# Side-chain edits in a minibinder against a DUF2283 domain-containing protein

The binding site on the DUF2283 domain-containing protein from Desulfurococcaceae poses a problem of hydrophobic fit. Its strands, loops and helical region present aliphatic and aromatic side chains, interspersed with a few charges. A binder has to cover this uneven surface without crowding it or burying polar groups unpaired. All structures and effects described here were computed, and none was measured.

Target sequence: MEKKYFIENLGNVWIEYDRQNDILYLHFTTEIGDADEEVLSEDGDVVFRLKEGRLISVMVLNFSEKIGGTII

Starting minibinder, 83 residues: LNKIRQLAILFITILIILDVSEAEGSEKSAEAILLKNPDQFKQLYKIAMDFYNKYYNQSPESEKQKIDEGKEKMDKIYEKINQ

In the starting model, binder helix 1 lay against target residues including Phe48, Phe63, Ile67 and Ile71. Helix 2 covered target Val39, Phe48 and Leu55, and helix 3 met target Leu10, Val13, Leu26 and Phe28. Each round edited the parent sequence, meaning the best binder up to that point.

Round 1. The Val20His/Asn37Val variant's predicted affinity for the target decreased sharply. In the parent, Val20 had rested on target Ser41 and Val46, and Asn37 had hydrogen-bonded to the backbone of target Leu55. The variant could not be placed reliably, so its contacts were unknown. Histidine is larger and more polar than valine, and a valine side chain cannot form hydrogen bonds, so either edit may have been costly.

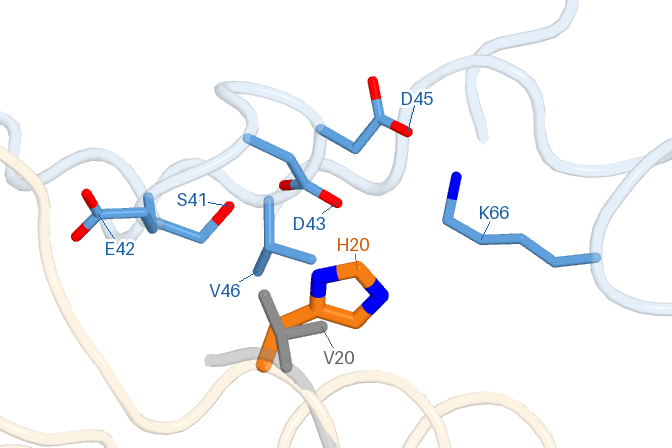
Val20His near target Ser41 and Val46, with the old side chain in gray, the new one in orange and target residues in blue. Each close-up shows one of several predicted models, with close polar atoms joined by dashes; some don't hold up in repeat predictions, and the text doesn't count them.

Round 2. Carrying Leu1Trp/Gln40Trp, the binder was predicted to bind worse than the parent sequence. Leu1 had touched target Ile7, while Gln40 had lain against target Phe28 and bonded to the Leu55 backbone. No dependable complex emerged. A bulky indole may have fitted poorly at position 40, although the two edits were not separated.

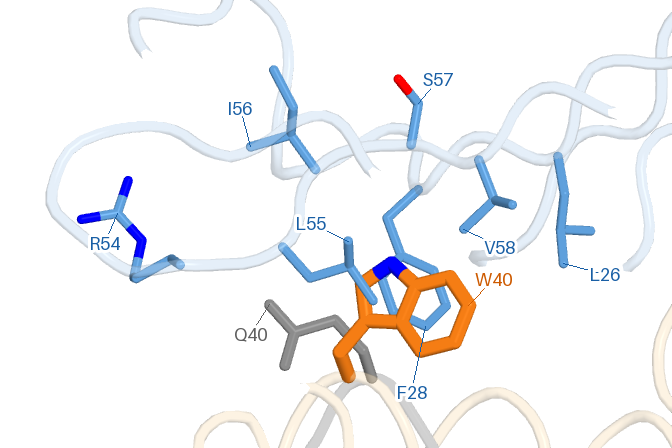
Gln40Trp beside target Phe28, Arg54 and Leu55.

Round 3. With Lys3Met/Leu44Lys, modelled binding came out far weaker than for the parent sequence. Lys3 had formed a salt bridge with target Glu8, and Leu44 had contacted target Leu26. The variant's placement was uncertain, but removing an ion pair and putting a charge against a nonpolar patch were both plausible penalties.

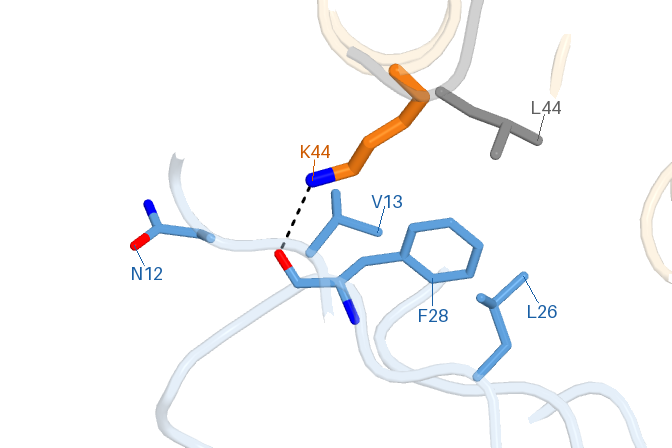
Leu44Lys near target Val13, Leu26 and Phe28.

Round 4. For Ile16Met, predicted binding was down. Methionine kept the contact with target Lys66 and added Val60. Despite some new packing elsewhere, binder Arg5 lost its hydrogen bond to the target Ile71 backbone, and binder Leu44 left target Leu26. Replacing a branched side chain with a longer, flexible one may have altered how helix 1 sat.

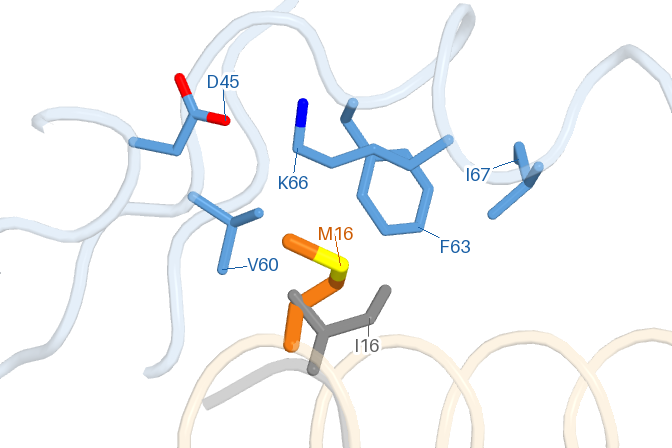
Ile16Met near target Val60, Phe63 and Lys66.

Round 5. Ile9Leu/Gln40Glu was computed to be a probable wash. Leu9 retained target Ile71 and exchanged Ile72 for Phe6. Glu40 gave up the hydrogen bond to target Leu55 for a salt bridge with Arg54, and binder Arg5 lost its backbone bond. Gains and losses apparently balanced, and the parent sequence was retained.

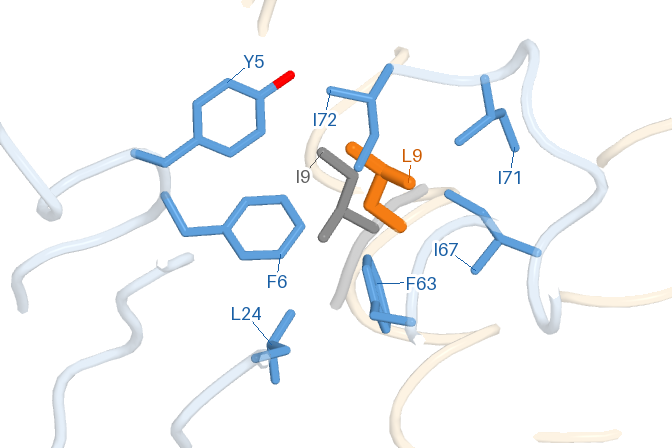
Ile9Leu among target Phe6, Ile71 and Ile72.

Round 6. The Leu1Ala/Leu44Phe variant's predicted affinity was maintained. Ala1 no longer reached target Ile7, while Phe44 met target Leu26 as leucine had. This suggested that the terminal contact mattered little and that position 44 could accept a larger nonpolar group. Neither edit was kept.

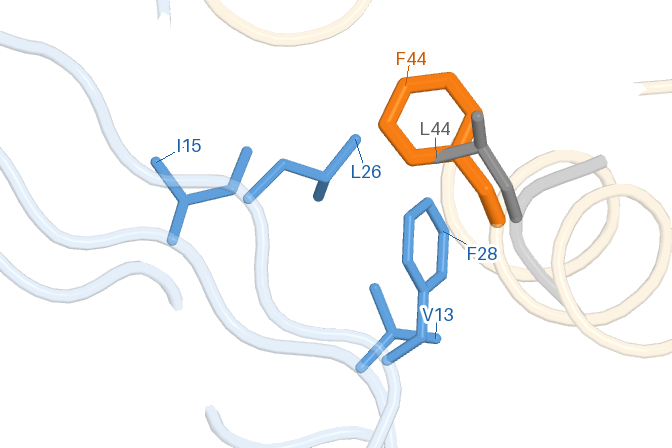
Leu44Phe beside target Leu26 and Phe28.

Round 7. Carrying Ile17Leu, the binder was expected to bind worse than the parent sequence. Ile17 had nestled among target Phe48, Val58 and Val60, whereas Leu17 only grazed Val46. The hydrogen bond from binder Arg5 also disappeared. Because the two side chains are isomers, this part of the target's sheet appeared to select for branching pattern as well as hydrophobicity.

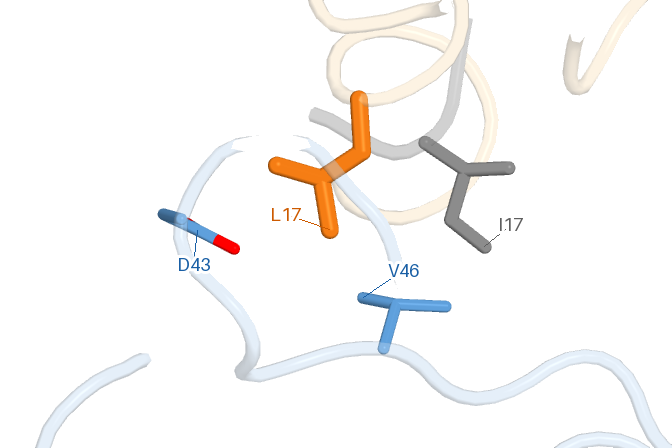
Ile17Leu near target Asp43 and Val46, with the old binder superimposed on the new pose.

Round 8. With Leu10Phe/Ile16Tyr, computed binding came out weaker than for the parent sequence. Phe10 firmed up a marginal contact with target Ile15, and Tyr16 kept target Lys66 while adding Val46 and a hydrogen bond to Asp43. However, the binder shifted, losing its Arg5 hydrogen bond and drawing Ile17 away from target Val58. The larger rings may have gained local contacts at the expense of overall fit.

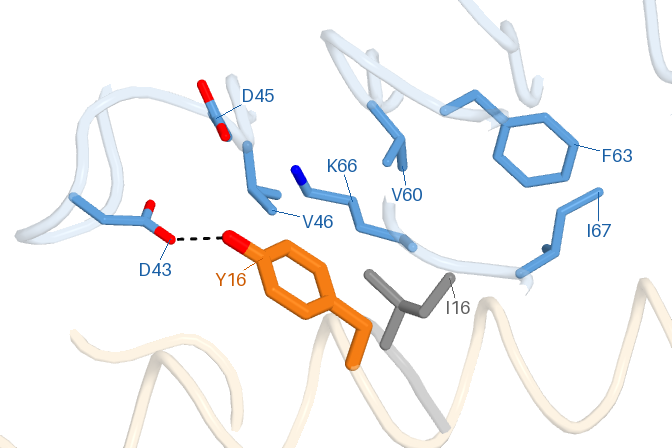
Ile16Tyr near target Asp43, Val46 and Lys66.

Round 9. The prediction for Arg5Leu/Ile16Met was that binding went down. Leu5 touched target Ile72 in place of arginine's packing and hydrogen bond at Ile71. Met16 stayed on target Lys66, and binder Leu44 again left target Leu26. Since Ile16Met had been unfavorable alone, the contribution of Arg5Leu remained unclear.

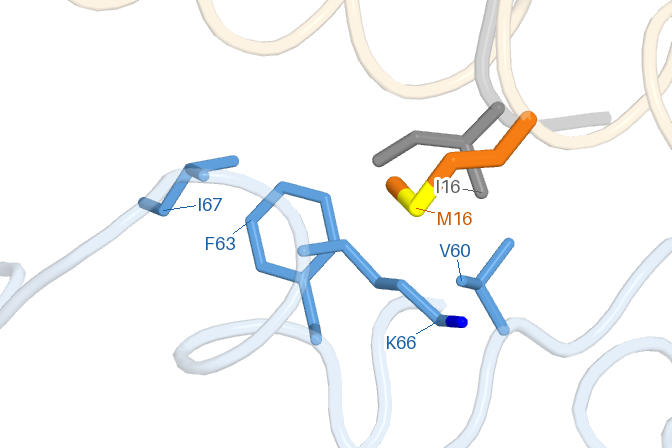
Ile16Met beside target Lys66 and Ile67.

Round 10. Lys28Val was modelled as a probable improvement. Lysine in this binder loop had contacted target Val39, and valine engaged both Val39 and Leu40. Binder Val20 also gained target Phe48, and binder Asn37 gained target Arg54. A compact, uncharged side chain probably suited this nonpolar stretch of strand better. The variant became the parent sequence.

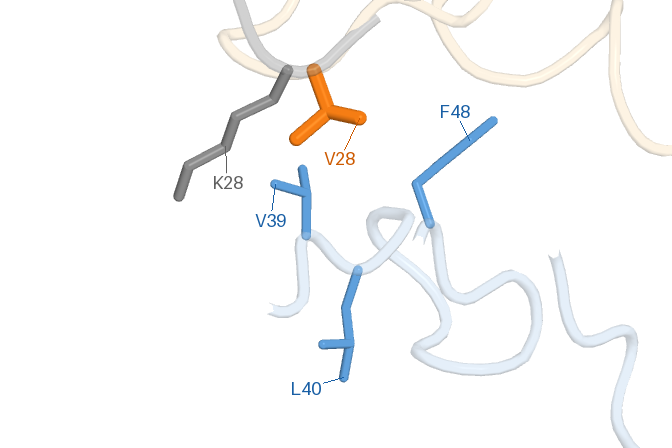
Lys28Val near target Val39, Leu40 and Phe48.

Round 11. The Ile12Tyr/Leu34Phe variant's predicted affinity increased. On helix 1, Tyr12 kept target Ile67 and extended to Ile71, which binder Ile9 relinquished. On helix 2, Leu34 had only brushed target Leu55, whereas Phe34 settled against both Leu55 and Phe28. The rings plausibly covered nonpolar surface more completely, though neither could be credited alone. Both were carried forward.

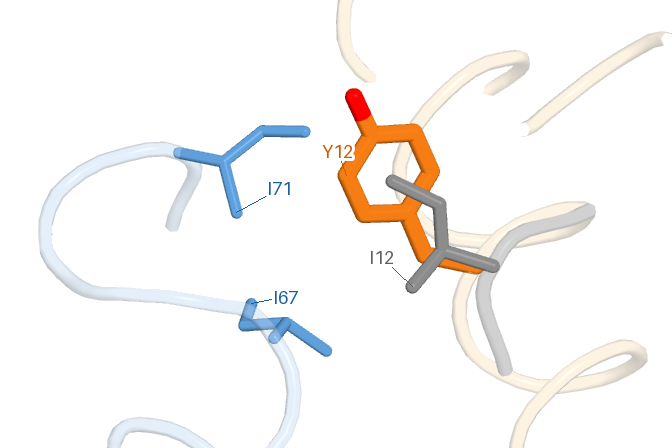
Ile12Tyr beside target Ile67 and Ile71.

Round 12. Carrying Gln40Glu, the binder was predicted to bind like the parent sequence. Glutamate stayed against target Phe28 and replaced the hydrogen bond to the Leu55 backbone with a salt bridge to Arg54. One polar interaction seemed to compensate for the other, and the parent sequence was unchanged.

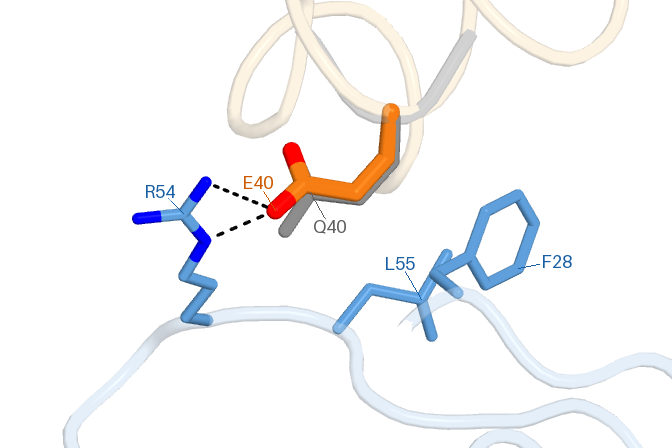
Gln40Glu with target Phe28, Arg54 and Leu55.

Round 13. With Lys36Arg, modelled binding came out about equal to that of the parent sequence. Neither side chain at this helix 2 position made lasting contact with the target, and the charge was conserved, which probably explained the indifference. The edit was not adopted.

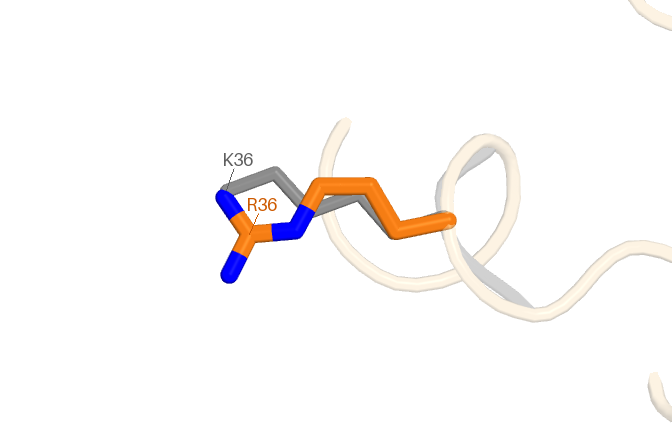
Lys36Arg, with no target residue near enough to be drawn.

Round 14. For Gln40Phe, predicted binding was steeply down. No credible binding geometry was obtained. Phenylalanine could supply neither glutamine's hydrogen bond to target Leu55 nor glutamate's salt bridge to target Arg54. Together with the earlier tryptophan variant, this suggested that position 40 needed a slim polar side chain, despite neighboring target Phe28.

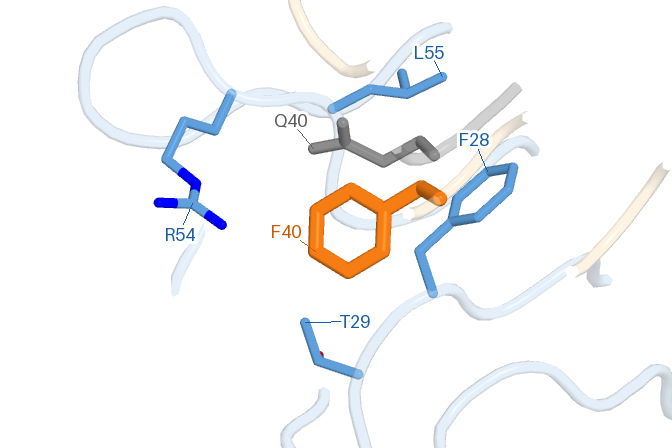
Gln40Phe near target Phe28, Thr29, Arg54 and Leu55.

Round 15. Ile16Trp was computed to be a probable impairment, and a large one. Tryptophan touched target Lys66 and Ile67, as isoleucine had. Elsewhere, binder Arg5 lost its hydrogen bond to target Ile71, binder Ala8 parted from that same residue, and binder Val28 left target Leu40. As with methionine and tyrosine, a longer side chain here seemed to disturb distant contacts.

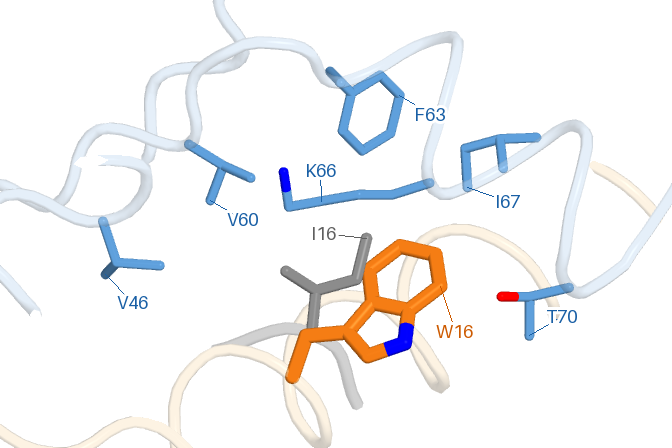
Ile16Trp among target Val60, Phe63, Lys66 and Ile67.

Round 16. The Gln6Ser/Phe34Trp variant's expected affinity decreased greatly. Ser6 kept little of glutamine's contact with target Ile7. Trp34 added target Phe48 to Phe28 and Leu55, but binder Ile16 and Ile17 lost target Ile67 and Val60, respectively. The indole may have displaced helix 1, or shortening residue 6 may have loosened it.

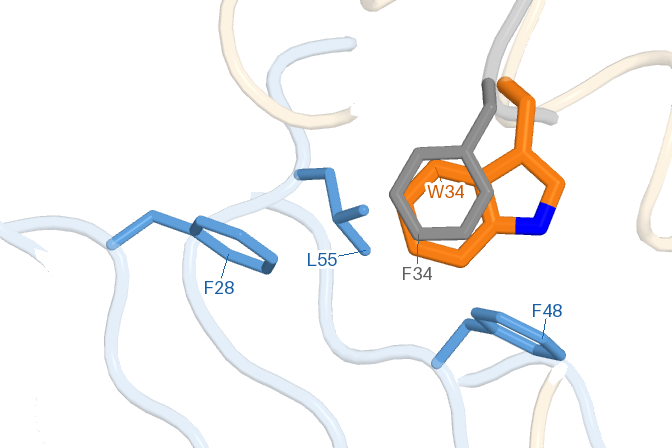
Phe34Trp near target Phe28, Phe48 and Leu55.

Round 17. Carrying Glu63Ile, the binder was predicted to bind much like the parent sequence. Glu63, on binder helix 4, had only skimmed target Ile71, and isoleucine made no persistent contact. Added hydrophobicity apparently offered nothing at this peripheral position, and the edit was dropped.

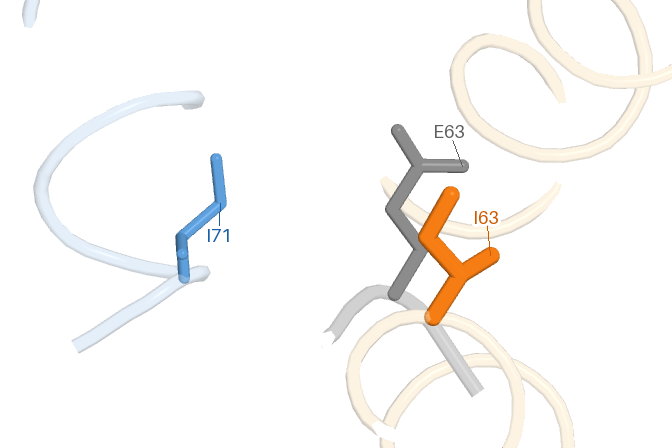
Glu63Ile with target Ile71.

Round 18. With Gln6Leu/Gln40Glu, predicted binding came out stronger than for the parent sequence. Residue 6 moved from target Ile7 to Glu8, perhaps lying along its aliphatic portion. Glu40 again exchanged the backbone bond for a salt bridge with target Arg54, and binder Thr13 gained target Leu26. Gln40Glu alone had been neutral in this parent, so the gain likely depended on Leu6, by itself or together with Glu40. Both edits were kept.

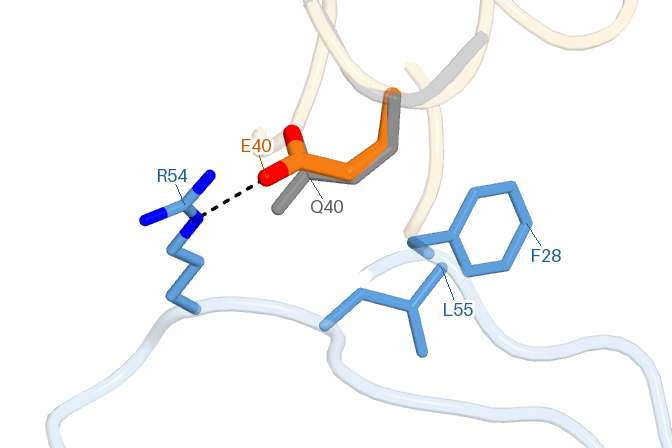
Gln40Glu beside target Phe28, Arg54 and Leu55.

The best design overall carried Gln6Leu/Ile12Tyr/Lys28Val/Leu34Phe/Gln40Glu. Its interface was modelled with confidence, and it was predicted to bind far better than the starting design.

Final sequence: LNKIRLLAILFYTILIILDVSEAEGSEVSAEAIFLKNPDEFKQLYKIAMDFYNKYYNQSPESEKQKIDEGKEKMDKIYEKINQ

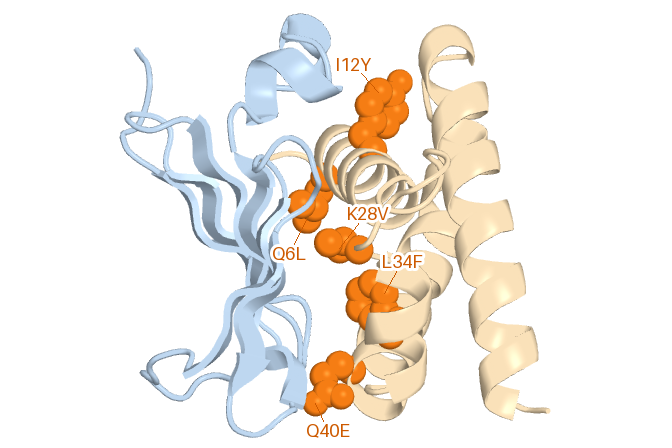
The final complex, with the target in pale blue, the binder in pale orange and side chains that differ from the start as orange spheres.

The predictions favored a closely fitted nonpolar core, with binder Ile17 against target Phe48, Val58 and Val60, flanked by binder Thr13, Ile16, Val20 and Ile33. Around it, they favored a small hydrophobic residue at binder position 28, leucine at 6, and tyrosine at 12 together with phenylalanine at 34. The best design kept polar side chains where the target offered partners: Asn37 for the backbone of target Leu55, and Glu40 for target Arg54, although glutamine served about equally in a direct comparison.

The predictions argued against longer or bulkier residues at binder position 16, altered branching at 17 and aromatic rings at 40. Lysine at 44, tryptophan at 34, histidine at 20 and valine at 37 were also suspect, though each was seen only alongside another edit. Extra contacts at an edited position were a poor guide unless the rest of the interface stayed largely in place.